Side-chain replacements in a minibinder against a DNA methyltransferase

The target is a bacterial site-specific DNA-methyltransferase (adenine-specific), possibly a single domain of it.

Target sequence: MEKLLSFSNYMDQLARKYGVSHVFSDFLEMTVCALSLGQMEDRYFEIIKGYDKDELMVFSSALAAIVIEMENDGEGLKDGFGDFFMEHISYGKAGQFFTPEHICEMMALITIGEIRDGERIADPCCGSGRTLLAAARINRKARFYGADIDRTCAMMCLVNMCLNGMFGEVACMNTLTNQFFSGWQVNPHPITGAPYIVPISEDESYMVLQLPKHKDEQSKIKQQVLPVFDPVELSPIYKQPIQQLLFDF

Starting binder sequence: MEESKEQLVRFAREVAEQLPPGSPVRRAAERILEEIREDPDDPVELAIQLAQLHQYAKAQRRNR

This is the structural model for those sequences.
Amino acid sequence: MEKLLSFSNYMDQLARKYGVSHVFSDFLEMTVCALSLGQMEDRYFEIIKGYDKDELMVFSSALAAIVIEMENDGEGLKDGFGDFFMEHISYGKAGQFFTPEHICEMMALITIGEIRDGERIADPCCGSGRTLLAAARINRKARFYGADIDRTCAMMCLVNMCLNGMFGEVACMNTLTNQFFSGWQVNPHPITGAPYIVPISEDESYMVLQLPKHKDEQSKIKQQVLPVFDPVELSPIYKQPIQQLLFDF
Amino acid sequence: MEESKEQLVRFAREVAEQLPPGSPVRRAAERILEEIREDPDDPVELAIQLAQLHQYAKAQRRNR
């Protein structure tokens, strides 16, 4: 059999019964919830109960397809969603085009050059995360921070980061006004190092602390509350063993 | 359903092949493959587990 179906093909199958924007949004959110390892279990089951087992199998194969596509012929760090989003979701709506990935990579090399391990790299208008992916190609051991006012873009960036093994934060927020709507971290699991997602509140968000409305408060907050992520400092809920889900050691 | 199941089965097999023979992580991937073939109630969760094992396998190769 010569044909592996693409992510886009699986989305098209589901879109015949449901709207394509609805399907894509549900795919992103069920993936975020499932990568949170039980922290968003109620929301996860709320989403999947709208689909039968055959449809859930299509969603699972879409996820498999995107993971394979993100291998990028061994190069990794591919934006799995941006082209689909531009062609099928934002098509016909003004102004939502993402910079081509090779241009993002060239700009990162020119403007950044070198990135140290643990250095924080932020994009306050991240889209699907192409600039952050380009920075990860320079040094994947950096810490990556994205923000976007569009929730679908924020979730694309978040899933792109998680499935490409990039650690940091994504916030759905208005960075011009510092208004926070929701946010997530991508953290390494303390046992396996596998990336997983943790929902965060406004006062946990580096993007909010980095971009306040008032300079005096910004200076004080940045000096006191800009912690480096440390996976061993995660709460007990984030330490729930993956062994029950993934490993039999 | 049959075509999408075959895609997920292939992914599971490919992930298992990336893991060291006889290791606990390879046995986990092989167990997931068996669960997929038995028409699981939640195949999305299984695909997520495979994606995490895939990330683990890639990280191990980079550390060699």

Nothing here has been measured; every structure and outcome is a computed prediction.

Trial 1 changes binder Lys5 to Met, Leu8 to Ala, Glu14 to Asn and Gln55 to Glu, and the predicted consequence for complex formation is a large loss. Originally Lys5 and Leu8 lie against target Met57, Glu14 grazes target Ile68, and Gln55 hydrogen bonds to the backbone of target Leu163. The variant cannot be placed reliably. Shortening the leucine or losing the glutamine's hydrogen-bond donor could be responsible, but neither is tested alone.

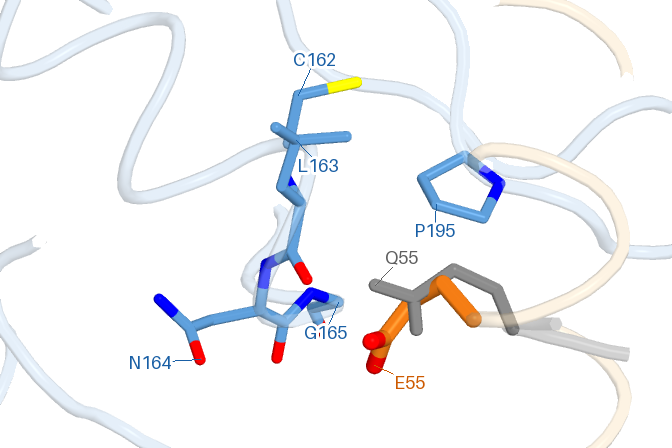
Gln55 to Glu near target Cys162, Leu163 and Pro195, with the old side chain gray, the new one orange and target residues blue. Only one of the repeated predictions is pictured each time, with dashes for its possible hydrogen bonds; the description keeps to bonds found in a majority of the models.

With Met1 to Lys, Ser4 to Ala, Gln7 to Asp and His54 to Phe in trial 2, the binder is predicted to grip about as well as before. Lys1 stays against target Asp54, Ala4 adds contact with target Tyr10, and Asp7 preserves the hydrogen bonds to target Leu5 and Tyr10. Phe54 still meets target Val67 and Glu71 but cannot hydrogen bond to the glutamate. The starting design remains the current lead.

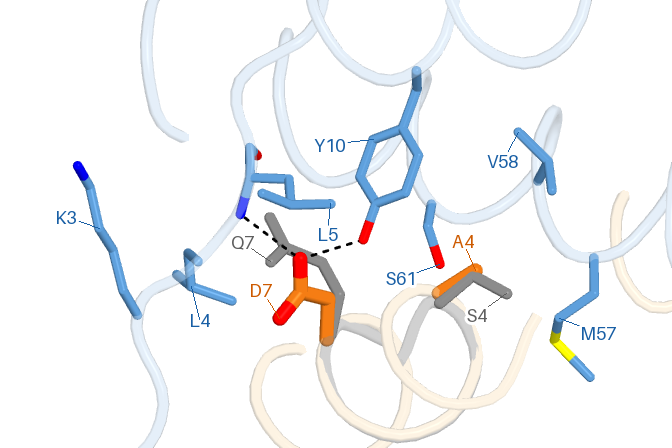
Gln7 to Asp and Ser4 to Ala, with target Leu5, Tyr10, Met57 and Ser61.

In trial 3, Met1 to His, Ser4 to Lys, Val25 to Met and Asp42 to Gln are predicted to be very harmful to binding. Lys4 forms a salt bridge with target Asp54, which His1 now hardly reaches, but gives up target Met57, Val58 and Ser61. Gln42 trades a hydrogen bond to target Tyr44 for contact with neighbouring Phe45, and Met25 reaches target Thr192. The new contacts apparently fail to repay the old.

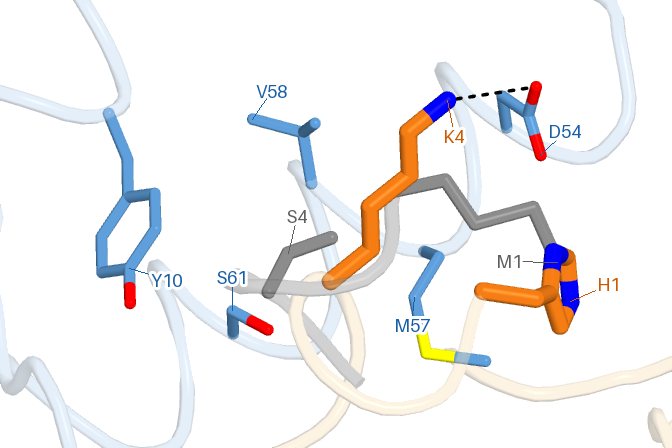
Ser4 to Lys and Met1 to His, with target Asp54, Met57, Val58 and Ser61.

Trial 4, Gln49 to Glu, makes essentially no difference to predicted complex formation. Neither side chain holds a steady contact with the target, which probably explains why this spot on the third helix accepts a charge. The replacement is not kept.

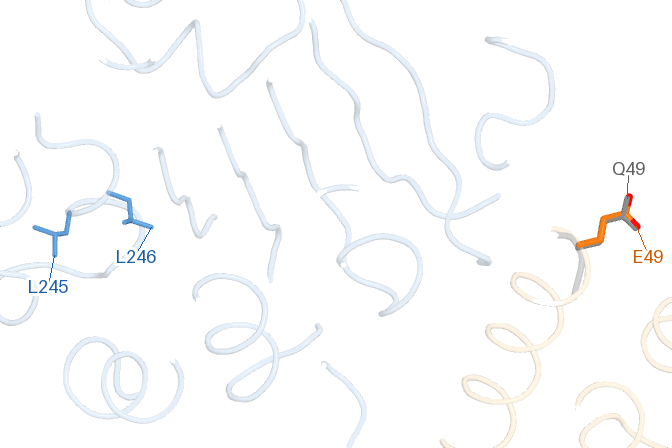
Gln49 to Glu, with target Leu245 and Leu246.

With Gln52 to Asn in trial 5, the modelled grip is far worse. The glutamine only brushes target Leu37, Ala194, Pro195 and Tyr196, whereas the shorter asparagine settles against target Leu35. Elsewhere, binder contacts with target Ser60, Ser61 and Leu63 drop away. The amide's reach may matter, though such light original contacts hardly explain so large a loss.

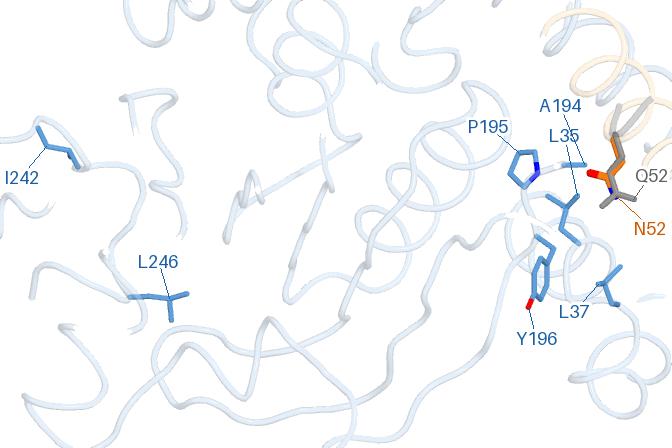
Gln52 to Asn among target Leu35, Leu37, Pro195 and Tyr196.

For predicted binding, Pro24 to Thr in trial 6 is inconsequential. The proline, in the second helix, has no steady partner, while the threonine touches target Phe249. A contact with the very end of the target chain may be worth little, and the current lead stands.

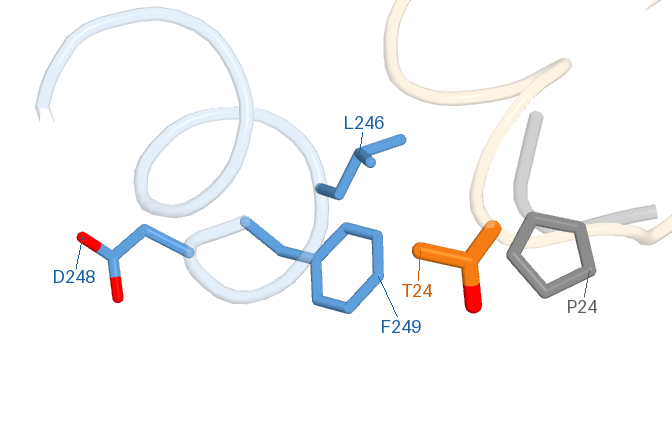
Pro24 to Thr, with target Leu246, Asp248 and Phe249.

Trial 7 combines Phe11 to Tyr, Pro24 to Asp, Ala28 to Ile and Pro40 to Glu, for a large computed loss in complex formation. Phe11 sits on a hydrophobic patch of target Ala64, Val67 and Ile68; the tyrosine leaves Val67 and picks up target Leu4, while binder Ser4 and Gln7 lose some packing. The other new residues make no lasting target contact. A hydroxyl may suit this patch poorly, but the accompanying replacements could also disturb the binder's fold.

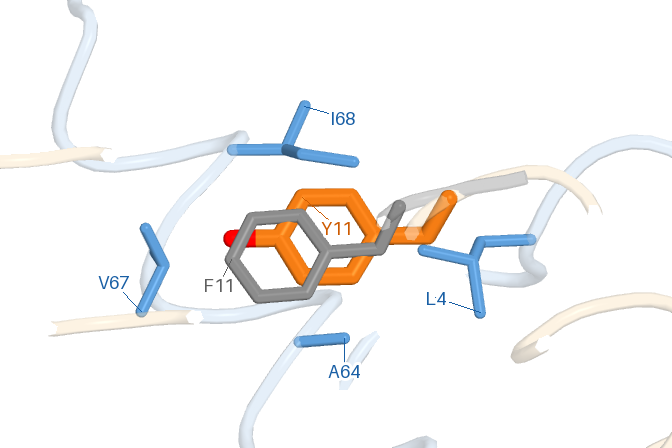
Phe11 to Tyr beside target Leu4, Ala64, Val67 and Ile68.

With Ser4 to Ala alone in trial 8, the binder is predicted to grip better. Both residues rest against target Met57 and Val58 and hydrogen bond through the backbone to target Ser61, so no new contact explains the gain. Plausibly alanine stabilizes the first helix and avoids placing a hydroxyl against nonpolar side chains, a benefit the other replacements in trial 2 may have offset. This becomes the current lead.

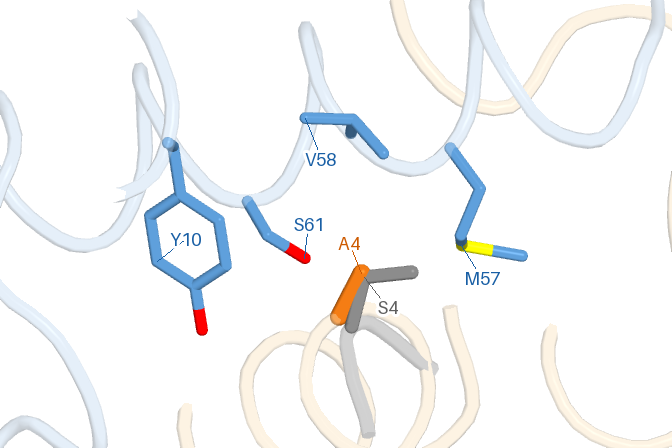
Ser4 to Ala, with target Tyr10, Met57, Val58 and Ser61.

In trial 9, Leu8 to Met, Arg10 to Lys, Pro40 to Gly and Ile48 to Glu are expected to damage binding badly. In the current lead, Leu8 contacts target Met57 and Ser60, Arg10 leans on target Leu4, Pro40 is peripheral, and Ile48 nestles among target Thr31, Ala34, Leu35 and Leu63. No dependable arrangement emerges for the variant. A carboxylate in that largely nonpolar pocket is the likeliest culprit, although its effect is not isolated.

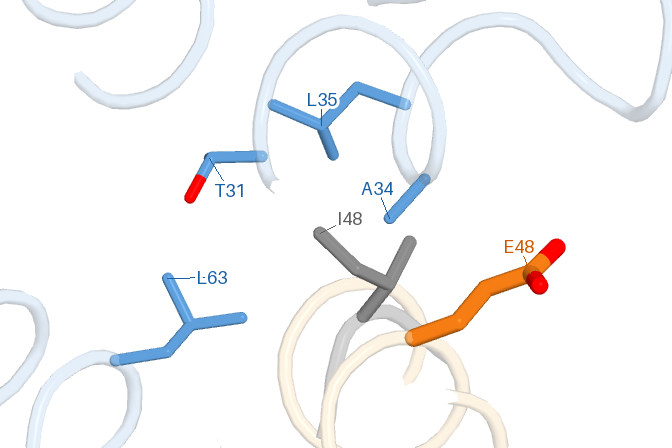
Ile48 to Glu among target Thr31, Ala34, Leu35 and Leu63.

Trial 10, Val44 to Ala, brings a large loss in predicted complex formation. The valine fills a site lined by target Met30, Tyr44, Leu56, Phe59 and Ser60. Alanine makes only a backbone hydrogen bond to Ser60. Since nothing else is replaced, the valine's branched side chain clearly matters in the model, presumably because removing it leaves a hydrophobic cavity.

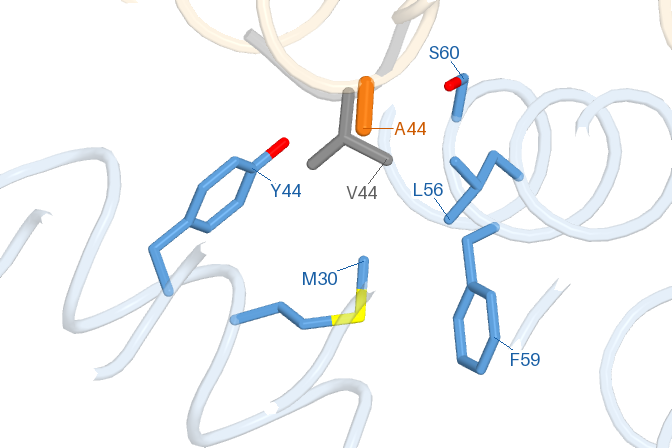
Val44 to Ala, with target Met30, Tyr44, Leu56, Phe59 and Ser60.

With Pro40 to His in trial 11, the computed grip is about the same. The proline skims target Lys53 and Met57, and the histidine skims only Lys53. This loop side chain seems to contribute little, and proline stays.

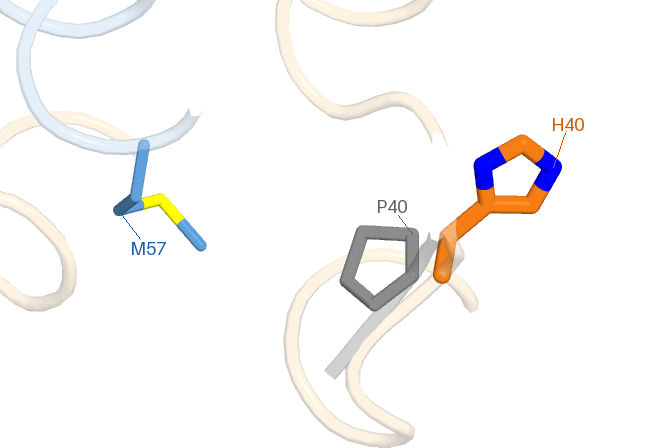
Pro40 to His near target Met57.

For binding, Glu45 to Arg in trial 12 is predicted to be neutral. A backbone hydrogen bond to target Tyr44 gives way to packing against that tyrosine and a salt bridge with target Glu41. Such an ion pair may only just repay the cost of shedding water and ordering a long side chain. It is not carried forward.

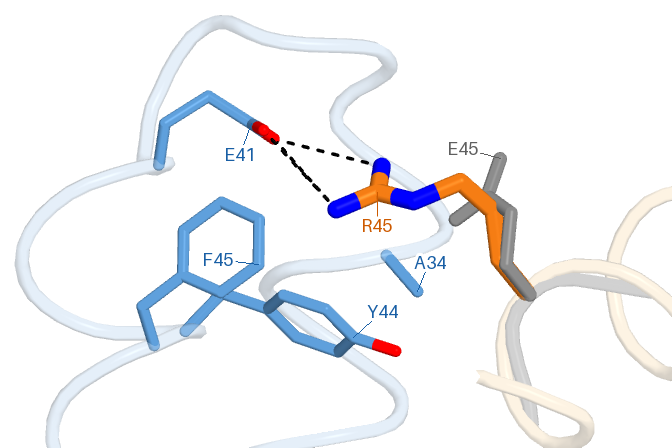
Glu45 to Arg, with target Glu41, Tyr44 and Phe45.

Trial 13 makes Ala4 to Ser, Leu8 to Met, Val44 to Ser and Lys58 to Glu, and modelled complex formation suffers greatly. The binder docks differently: Ser4 moves to target Glu2 and Leu4, Met8 moves to target Ala64, and Ser44 scarcely reaches target Ser60. Position 58 swaps its salt bridge from target Glu71 to target Arg140. Trials 8 and 10 make positions 4 and 44 reasonable suspects, though the charge reversal could contribute.

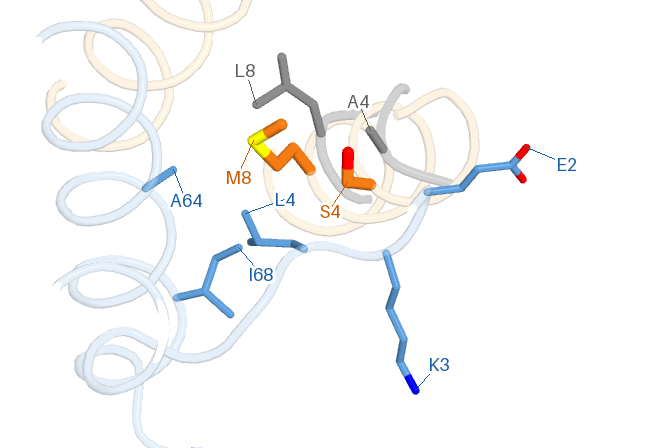
Ala4 to Ser and Leu8 to Met near target Glu2, Leu4 and Ala64, with the old binder laid onto the new pose.

With Gln7 to Asp, Glu14 to Lys, Gln18 to Glu and Ile48 to Val in trial 14, the binder is predicted to grip better. Asp7 packs less widely than the glutamine, but replaces a hydrogen bond to the backbone of target Leu4 with bonds to the Leu5 backbone and Tyr10. Lys14 keeps contact with target Met1 and adds target Ile68 and a salt bridge to target Glu71, although Glu18 brings a like charge near that same glutamate. Val48 retains target Ala34, Leu35 and Leu63 while losing Thr31. No single replacement can take the credit, and all four enter the current lead.

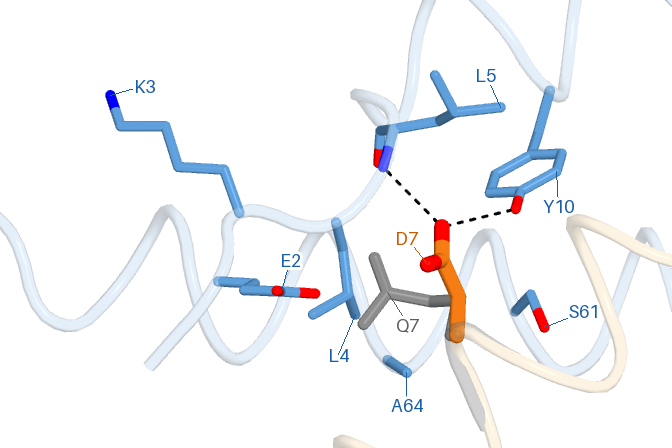
Gln7 to Asp beside target Leu4, Leu5, Tyr10 and Ser61.

In trial 15, Arg31 to Lys is of little consequence for predicted binding. The arginine only grazes target Phe249 and the lysine has no steady partner, so there is probably little to lose. Arginine stays.

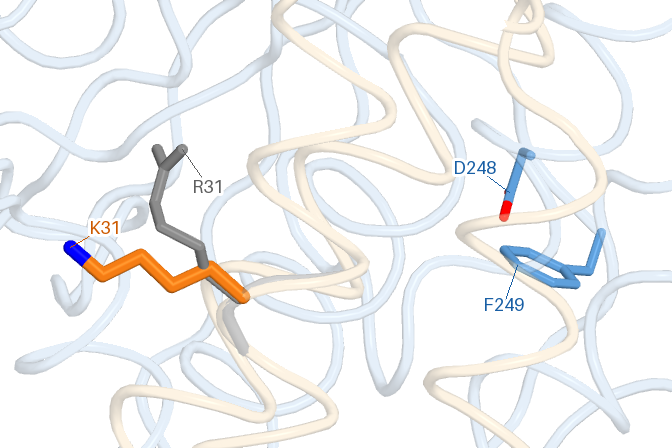
Arg31 to Lys, with target Asp248 and Phe249.

Trial 16 repeats Glu45 to Arg on the current lead, with no real difference in computed complex formation. The glutamate lightly touches target Ala34 and Tyr44; the arginine again lies against Tyr44 and pairs with target Glu41. In both backgrounds an added salt bridge fails to improve the design, and it is left out.

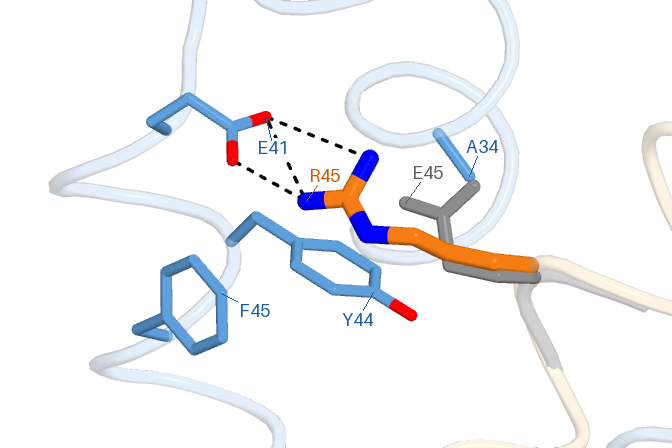
Glu45 to Arg, with target Ala34, Glu41 and Tyr44.

With Val44 to Thr in trial 17, the predicted grip is worse. Threonine has nearly valine's shape, keeps target Met30, and adds hydrogen bonds to target Ser60 and the backbone of target Leu56. However, it loses packing against target Tyr44 and Leu56. Together with the alanine result, this suggests that the site needs nonpolar bulk, for which hydrogen bonds are an incomplete substitute. Valine is retained.

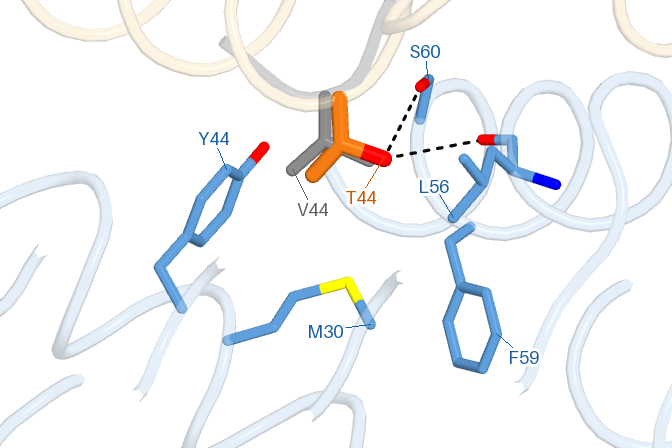
Val44 to Thr among target Met30, Tyr44, Leu56 and Ser60.

For binding, Asp39 to Gly in trial 18 is predicted to be inconsequential. A backbone hydrogen bond to target Lys53 disappears, while binder Pro40 gains contact with target Met57 and binder Gln55 bonds to the backbone of target Cys162. These small shifts may cancel, and the current lead is unchanged.

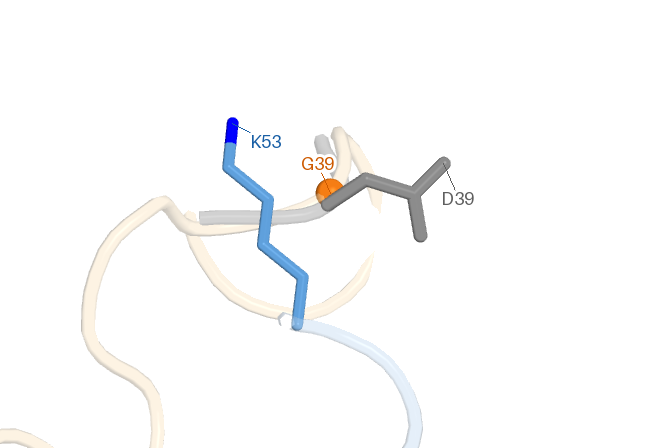
Asp39 to Gly near target Lys53.

The best design overall is that of trial 14, which carries Ser4 to Ala, Gln7 to Asp, Glu14 to Lys, Gln18 to Glu and Ile48 to Val. It is predicted to bind better than the starting design, and its interface is modelled with confidence.

Final binder sequence: MEEAKEDLVRFARKVAEELPPGSPVRRAAERILEEIREDPDDPVELAVQLAQLHQYAKAQRRNR

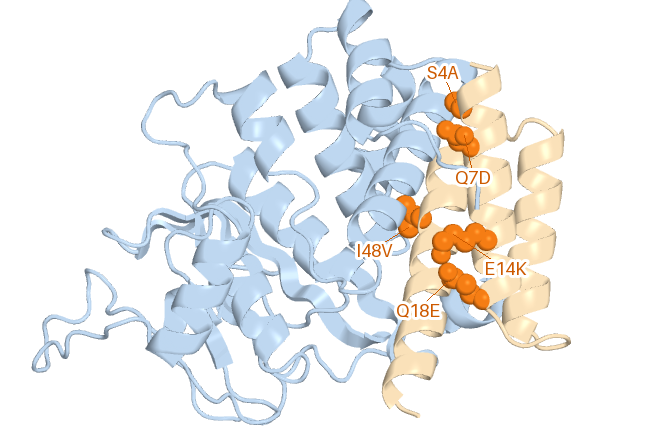
The whole final complex, with the target pale blue, the binder pale orange and side chains that differ from the start as orange spheres.

The predictions favor a binder whose first and third helices lay nonpolar side chains along the target helix running from Leu56 to Ile68. The firmest evidence is for valine at binder position 44, ahead of both alanine and threonine, for alanine over serine at 4, and for glutamine over the shorter asparagine at 52. Contacts and combined replacements also point, less certainly, to Leu8 on target Met57, Phe11 on target Ala64, Val67 and Ile68, and a branched hydrophobic residue at 48 against target Ala34, Leu35 and Leu63.

Around this core, the favored design has Asp7 hydrogen bonding to target Leu5 and Tyr10, Lys14 and His54 engaging target Glu71, and Gln52 and Gln55 bonding to the target backbone at Pro195 and Leu163. Binder positions 24, 31, 39, 40, 45 and 49 tolerate the single replacements tried but gain nothing from them. The predictions argue against shrinking position 44 or making it polar, against shortening Gln52, and, more tentatively, against a charge at 4 or 48 or a hydroxyl on the ring at 11.